# A nanobody against a YokE-like PH domain-containing protein

The target was a YokE-like PH domain-containing protein from Chloroflexota.

Target sequence: MGDYNRSTKEISFEQITPDVMQSINQYIEKYNLGDILKDVSQCIISTSEKIKKGLFGGAGPKLLVQTAILTNRWLILADRVDQNAIYIRTMQLSDITVEDYEKSSFYKMIPDTGLNISGMVTDASENGTFFLPLGKDAAGDKFKEAVIRLVQEAKK

Starting nanobody, numbered sequentially along the chain: EVQLQASGGGLVQAGGSLRLSCAASGSTSSKVIRAWYRQSPGKERELVAKSLGGRKDYADSVKGRFTISNDAAKNTVDLQMNSLKPEDTAVYYCNAQILRLVGGWWLIKDVWGQGTQVTVSS

In silico complex, binder last:
């Protein structure tokens, strides 16, 4: 957090690279999630590139490339860390709460952009609040607003 | 795992001072946000002060009266409370927010200490 230059762009579902899509499909099979890719609302790719000598003394990856799929019921994240491992996270929108990071108590101490996400993650080994980084740009803002809206709708 | 121990509460006259201390044990690093919160009867817990490295943030109601400070040698974070008012009466809680990298994501975990009562008489 705070140590990155971030950008987001909207992509189509068909633009998701085969290796990322394969990783997502393997995760869906492993956890028996069914048809969670139905009714896709928005897909993005976000890039986070490390700033030298940030707030955390260079801790964390040098490059994070995140693919996100937002459906009416699910948020699916595929994080490529340092051009190597892909980490998959899936969340039912009815099982999470979200907060605009810029409205959180953390923002004043650690300026950044994205979403704070709390609640049930399919593969959670730890509880807490996860930070979803997004670019401070049109696609990042649009995705942030869409997630907030669909989470609210999923809880009706 | 991080464990927090708050101390220093008590009864004080309005206009007086108190110093709260929060000792941390276990693994801590520069990636830890230290804070004091308070909760008055019938109200929600509210932020009083936060510290990360040299950055400090205060609630408007305590600015100029309260000072958060870090003692790295003792691994404590103190809250110096001056010019106390009856409105400052509350249970005070210390908190640590630990930032961990989990699969490319920053996880924010909260650790809370036991509360310490501060009572300010008029």
């Amino acid at each position: 957090m705070g140590d990155y230059n971030r950008s987001t762009k909207e992509i189509s579902f068909e633009q998701i690279t085969p290796d990322v899509m394969q990783s997502i499909n393997q995760y869906i099979e492993k956890y028996n999630l069914g048809d969670i890719l139905k009714d896709v609302s928005q897909c993005i790719i976000s890039t986070s590139e490390k700033i030298k000598k940030g707030l955390f003394g260079g801790a964390g990856p040098k490059l994070l490339v995140q693919t996100a799929i937002l459906t009416n019921r699910w948020l699916i994240l595929a994080d490529r860390v340092d051009q190597n491992a892909i980490y998959i996270r899936t969340m039912q929108l009815s099982d999470i709460t979200v907060e605009d990071y810029e409205k959180s108590s953390f923002y004043k101490m650690i300026p950044d952009t994205g979403l704070n996400i709390s609640g049930m993650v399919t593969d959670a080994s730890e509880n807490g609040t996860f930070f979803l980084p997004l670019g401070k740009d049109a696609a990042g803002d649009k995705f942030k607003e869409a997630v907030i809206r669909l989470v609210q709708e999923a809880k009706k | 795992e991080v464990q927090l121990q708050a101390s220093g509460g008590g009864l004080v006259q309005a206009g007086g001072s108190l110093r709260l201390s929060c000792a941390a044990s276990g693994s801590t690093s520069s990636k830890v946000i230290r804070a004091w919160y308070r909760q008055s009867p019938g109200k929600e817990r509210e932020l009083v002060a936060k510290s990360l490295g040299g950055r400090k943030d205060y609630a408007d109601s305590v600015k100029g009266r309260f000072t958060i400070s870090n003692d790295a040698a003792k691994n404590t974070v103190d809250l110096q409370m001056n010019s106390l008012k009856p409105e400052d009466t509350a249970v005070y809680y210390c908190n640590a927010q630990i930032l961990r990298l989990v699969g490319g994501w920053w996880l924010i975990k909260d650790v809370w200490g036991q509360g310490t009562q501060v009572t300010v008489s008029s």

Nothing was tested at the bench, so all structures and effects on binding are a model's predictions.

## Round 1: I33V+R55K+R100Q

With I33V+R55K+R100Q, the nanobody was expected to bind about as well as before, and the starting design remained the running best. In CDR1, V33 lay against target F106, whereas I33 had met I110. In CDR2, K55 kept the arginine's hydrogen bond to the backbone of target M109 and added one to K108. In CDR3, Q100 gave up a salt bridge with target E126, so that pairing appeared dispensable or was offset by gains elsewhere.

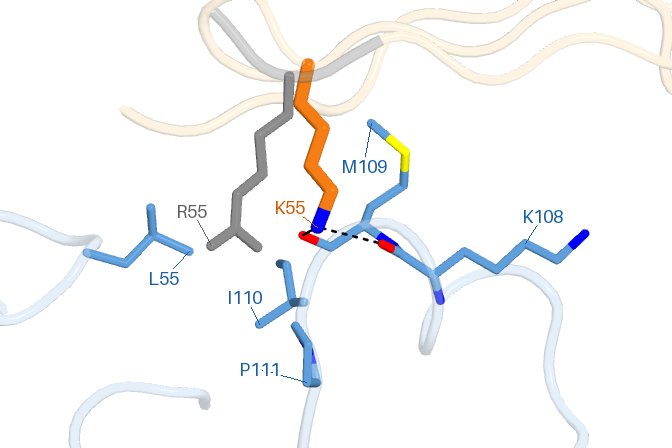
R55K near target K108, M109 and I110, with the old side chain gray, the new one orange and target residues blue. Here and below, any dashes link polar atoms that lie close in one sampled model; the text counts only contacts that most of the models share.

## Round 2: S51A+G103P+G104R+L107R

S51A+G103P+G104R+L107R was expected to be a far weaker binder, and no reliable complex emerged. CDR2's S51 had only grazed target M109. In CDR3, both glycines had lain near target V81, and L107 had rested against E126, G128 and F130. Proline restricts a backbone and arginine demands room, so the loop may no longer have fitted.

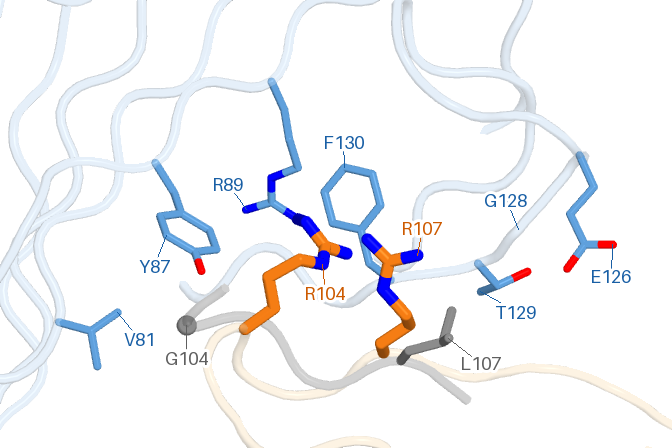
L107R and G104R among target V81, Y87, R89, E126 and F130.

## Round 3: L52M+R100L+G103V+I108L

A much weaker binder was predicted for L52M+R100L+G103V+I108L, which could not be placed on the target with confidence. Binder L52 had touched target I110, R100 had paired with E126, and G103 had skirted Y87 and R89. Binder I108 had formed a backbone-to-backbone hydrogen bond with target T129. Leucine lacks isoleucine's β-branch and may have supported that strand-like pairing less well, though any of the mutations could have been responsible.

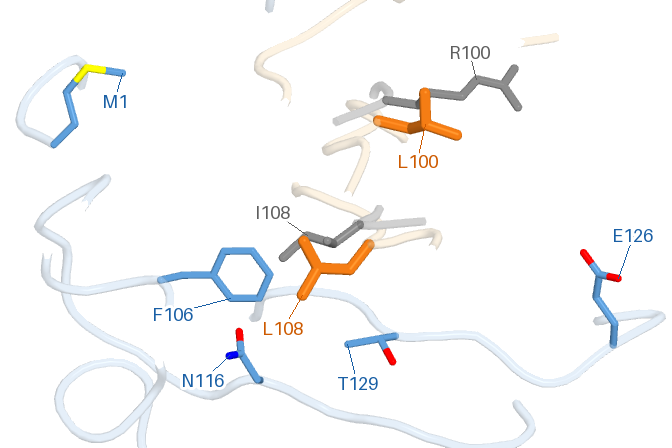
I108L and R100L beside target M1, F106, E126 and T129.

## Round 4: R34M+Q97N+L101F+G103R

R34M+Q97N+L101F+G103R was expected to be a stronger binder and became the running best. Position 34 in CDR1 stayed clear of the target, and N97 in CDR3 retained the glutamine's contact with target F106. The larger F101 kept target G60 and P61 and also reached V81.

Where glycine had made only glancing contact, R103 lay against target Y87 and hydrogen-bonded to S125 and, through the backbone, to R89. These additions plausibly outweighed the like charge of target R89 nearby, along with the loss of binder V102's bond to R89 and binder K109's salt bridge to E126.

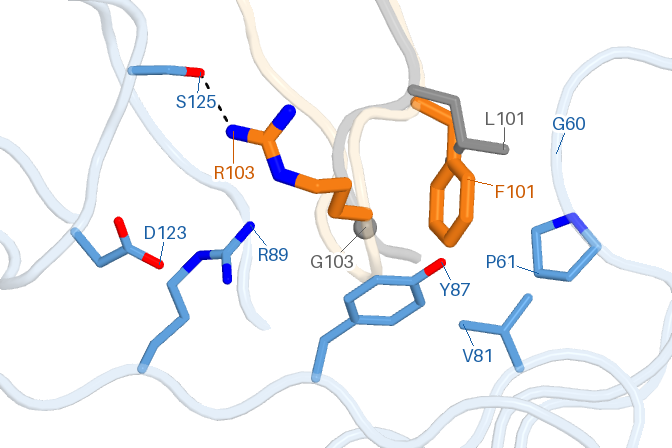
L101F and G103R with target G60, P61, V81, Y87, R89 and S125.

## Round 5: D57W+N97W+V102K

The expectation for D57W+N97W+V102K was a weaker binder than the running best. W97 spread over target S105, F106 and M109, and K102 gained a salt bridge with E126. In CDR2, however, W57 lost the aspartate's salt bridge to target K108, and binder R55 lost its hold on M109. Loosening CDR2 may have cost more than CDR3 gained.

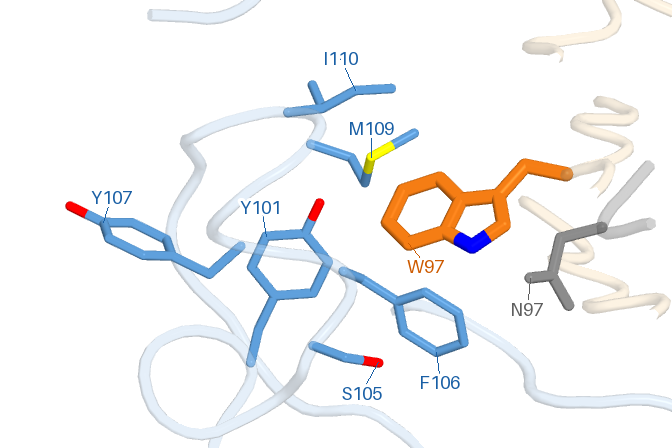
N97W beside target S105, F106 and M109.

## Round 6: D57E+N97R+L107G

D57E+N97R+L107G was expected to bind more weakly and was set aside. E57 touched target M109 instead of pairing with K108, while R97 stayed against F106. G107 had no side chain to replace the leucine's packing against target E126, G128 and F130, and the binder's W105 and I108 each lost some partners. Glycine may also have made this part of CDR3 too flexible.

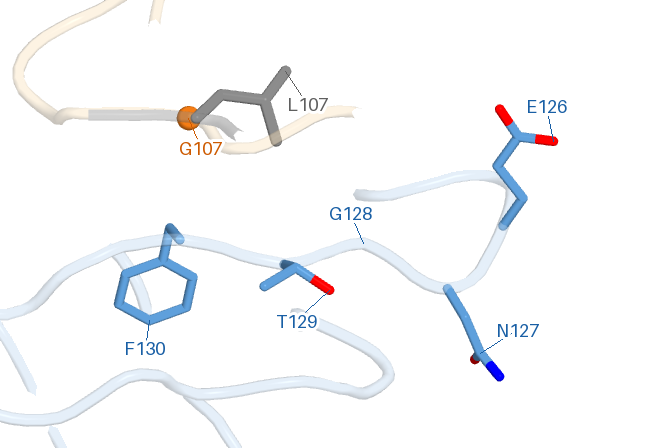
L107G next to target E126, G128 and F130.

## Round 7: G104M+W105Y

For G104M+W105Y, the model pointed to a far weaker binder, with no dependable binding position. Binder G104 had sat close to target L64, Q66, D79, V81 and Y87, where methionine might not fit. Binder W105 had covered a largely hydrophobic patch including target L77, M91 and F130, which the more polar tyrosine might suit less well. The two effects could not be separated.

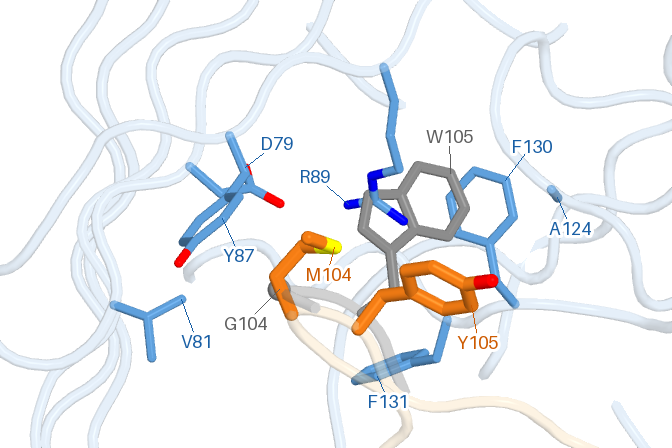
W105Y and G104M near target D79, V81, Y87, R89 and F130.

## Round 8: G104D+I108L

G104D+I108L was expected to be a much weaker binder, and its placement was uncertain. Aspartate at binder position 104 would bring both bulk and a like charge toward target D79. Leucine replaced the isoleucine that touched target M1 and F106 and paired with the T129 backbone. Either change could have unsettled CDR3.

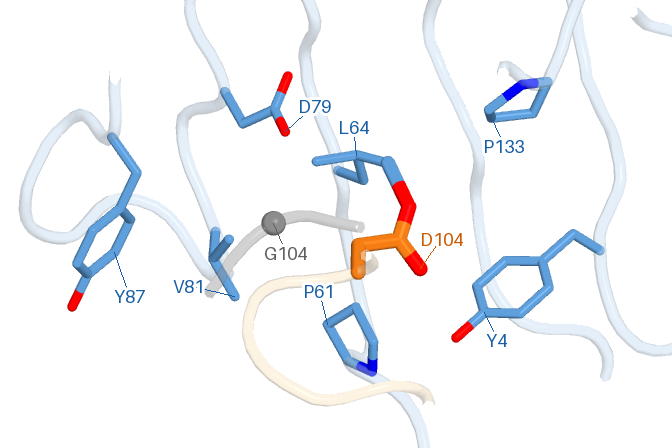
G104D among target L64, D79, V81 and Y87.

## Round 9: K50D+R100N+R103I

Predicted binding fell sharply with K50D+R100N+R103I, and no convincing complex formed. In CDR2, K50 had donated a hydrogen bond to the backbone of target S105, which a short carboxylate cannot do. N100 could not keep the salt bridge to target E126, nor I103 the side-chain bond to S125. Since the bridge had been lost without evident harm in round 1, the other mutations seemed likelier causes.

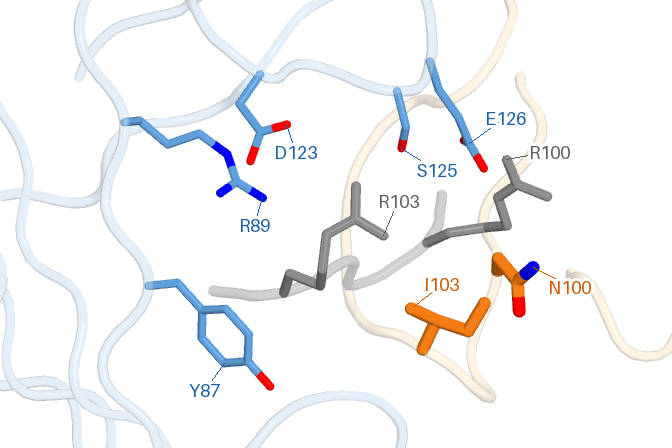
R103I and R100N laid onto the earlier design's pose, near target Y87, R89, S125 and E126.

## Round 10: K31W+R100H+G104Y

K31W+R100H+G104Y was expected to make a far weaker binder, for which the model found no trustworthy orientation. CDR1's K31 had touched target L55, and binder R100 had paired with E126. Tyrosine placed a large ring at binder position 104, beside target D79, V81 and Y87, making crowding there a plausible explanation.

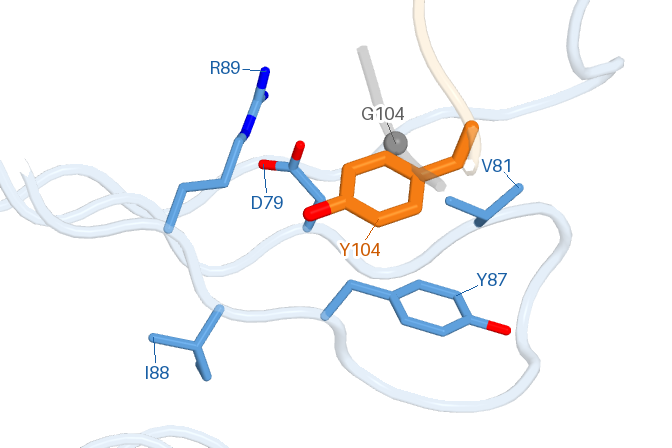
G104Y beside target D79, V81, Y87 and R89.

## Round 11: W106Y+I108A

A far weaker binder was the forecast for W106Y+I108A, whose position on the target remained unresolved. Binder W106 had spanned target M1, Y4, A59, G60 and F131, while I108 had met M1 and F106. Their backbones had bonded to target F131 and T129, respectively. Shrinking both side chains probably removed packing that supported this strand pairing.

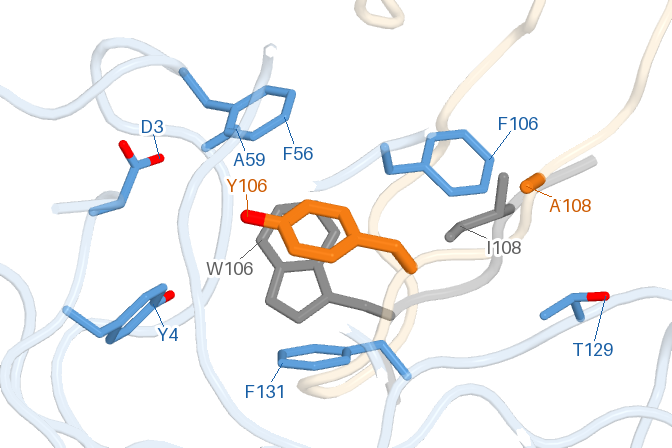
W106Y and I108A with target Y4, A59, F106, T129 and F131.

## Round 12: R55K+L99F

R55K+L99F was expected to be a far stronger binder and took over as the running best. K55 reproduced the arginine's hydrogen bonds to the backbone of target K108 and M109. In CDR3, L99 had merely brushed target M1 and I110, whereas F99 pressed against both and against F106. Binder K109 also regained its salt bridge with target E126. Better filling of a hydrophobic hollow by the ring was the likeliest explanation, although L99F was never tested alone.

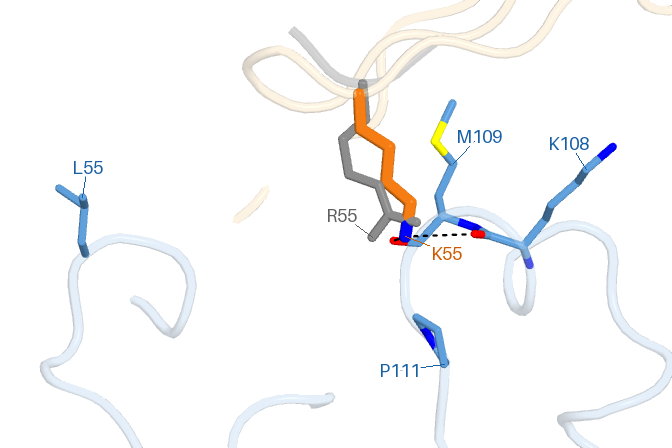
R55K near target L55, K108, M109 and P111.

## Round 13: K56T+D57E+W105A

With K56T+D57E+W105A, the design was expected to be a stronger binder and became the new running best. Position 56 in CDR2 remained marginal, and E57 lost the salt bridge to target K108. A105 kept contact with target F130 but gave up L77, R89 and M91.

Binder V102 recovered its backbone hydrogen bond to target R89, perhaps because removing the bulky indole let CDR3 settle. The contacts did not fully explain the gain, but neither the tryptophan nor the salt bridge appeared essential.

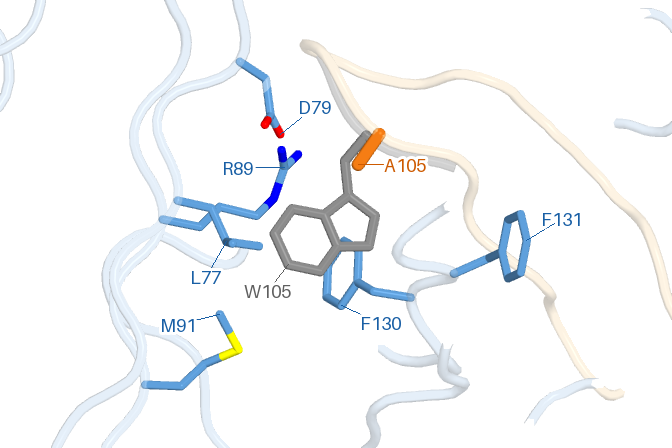
W105A among target L77, R89, M91 and F130.

## Round 14: S51I+K55W+F99Q+G104V

S51I+K55W+F99Q+G104V was expected to be a much weaker binder. I51 remained peripheral, W55 lost the hydrogen bond to target M109, and the polar Q99 retained only M1. V104 made closer contact with target D79, V81 and Y87, yet binder F101 lost L64, and both V102 and R103 lost their backbone bonds to R89. The valine may have wedged the loop away from the surface.

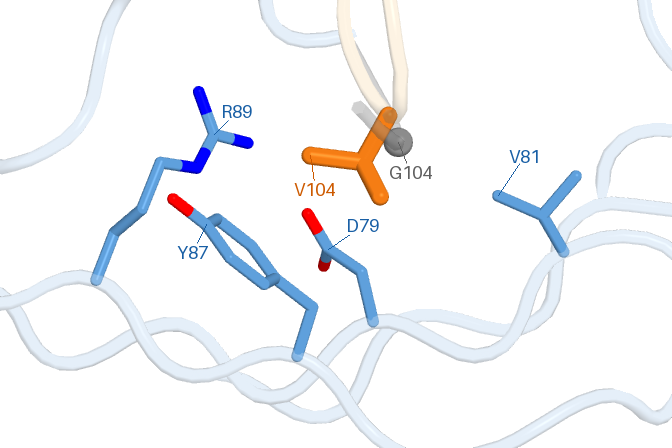
G104V against target D79, V81, Y87 and R89.

## Round 15: L107V+D110N

Neither a stronger nor a weaker binder was expected from L107V+D110N, so the running best stood. V107 covered the same target residues as leucine, E126, G128 and F130, suggesting that a smaller aliphatic side chain sufficed. Binder position 110 in CDR3 had no lasting contact in either form.

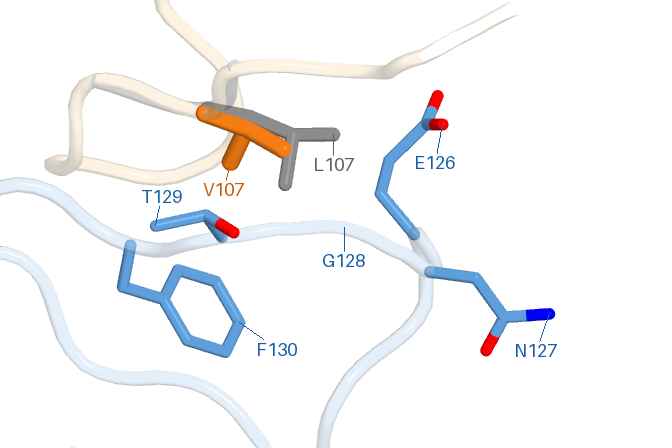
L107V alongside target E126, G128 and F130.

## Round 16: T28L+K31I+V32T+V102E

T28L+K31I+V32T+V102E yielded what was expected to be a stronger binder, and all four mutations were carried forward. CDR1 positions 28 and 32 stayed off the target. I31 gave up the lysine's contacts with target M1 and I110 but nestled against F56 and A59, and binder L52 also reached F56. E102 preserved the backbone bond to target R89. Closer hydrophobic packing around target F56 may have outweighed losses elsewhere, including binder R103's bond to S125.

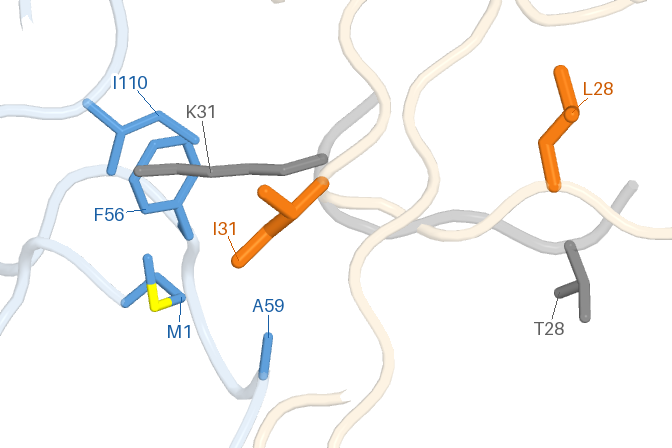
K31I and T28L, with target M1, F56, A59 and I110.

## Round 17: K50F+K55M

Against the running best, K50F+K55M was expected to be a weaker binder. Both new side chains still touched target M109, but the lysines' hydrogen bonds to the backbone of S105, K108 and M109 disappeared. Binder I33 also lost target M109. The end of this target helix seemed to need hydrogen-bond donors for its backbone carbonyls as well as nonpolar contact.

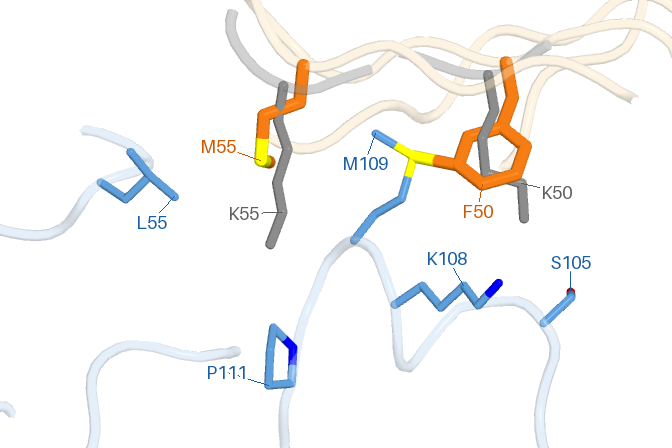
K55M and K50F around target S105, K108 and M109.

## Round 18: S51R+F99L+G104A

S51R+F99L+G104A was expected to bind far more weakly. R51 only skimmed target M109, and L99 kept M1 but lost F106 and I110, consistent with round 12. A104 touched target Y87 while binder F101 lost L64, as it had with V104, hinting that even a methyl group shifted the loop. Binder K55 also lost its bond to target K108.

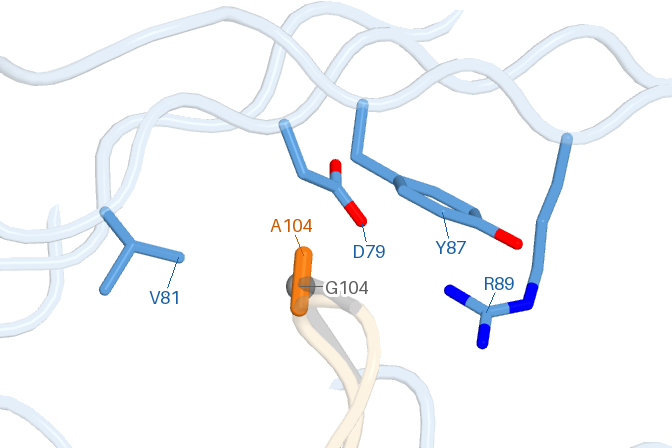
G104A near target D79, V81, Y87 and R89.

## The final design and what the target wants

The best design overall came from round 16 and combined the mutations of rounds 4, 12, 13 and 16. It was expected to be a far stronger binder than the starting nanobody, and its interface was modelled with confidence.

Final sequence: EVQLQASGGGLVQAGGSLRLSCAASGSLSSITIMAWYRQSPGKERELVAKSLGGKTEYADSVKGRFTISNDAAKNTVDLQMNSLKPEDTAVYYCNANIFRFERGAWLIKDVWGQGTQVTVSS

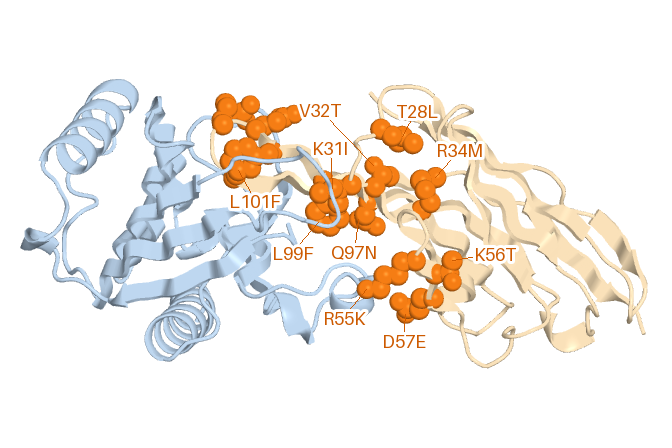
The whole final complex, with the target pale blue, the binder pale orange and side chains that differ from the start as orange spheres.

The predictions favored a CDR3 that paired with the target's strand through W106 and I108, bonded to the backbone of target F131 and T129. They favored aromatic rings at binder position 99, against target M1, F106 and I110, and at 101, against G60, P61, L64 and V81. Binder positions 102 and 103 held target R89 through backbone bonds, with arginine at 103 also resting on Y87. Alanine sufficed at binder position 105, and leucine or valine at 107.

In CDR1 and CDR2, the predictions favored aliphatic side chains at 31, 33 and 52 to cover target F56, M109 and I110, and long hydrogen-bond donors at 50 and 55 to meet the backbone of target S105, K108 and M109. Salt bridges from binder positions 57 and 100 appeared less important.

The clearest thing to avoid was a side chain at binder position 104, since every design that replaced this glycine was predicted to be far weaker, whatever the size or charge of the replacement. Designs that altered binder W106 or I108, replaced F99 or removed the donors at 50 and 55 also fared poorly. Because mutations always came in groups, these preferences remained inferences from recurring patterns.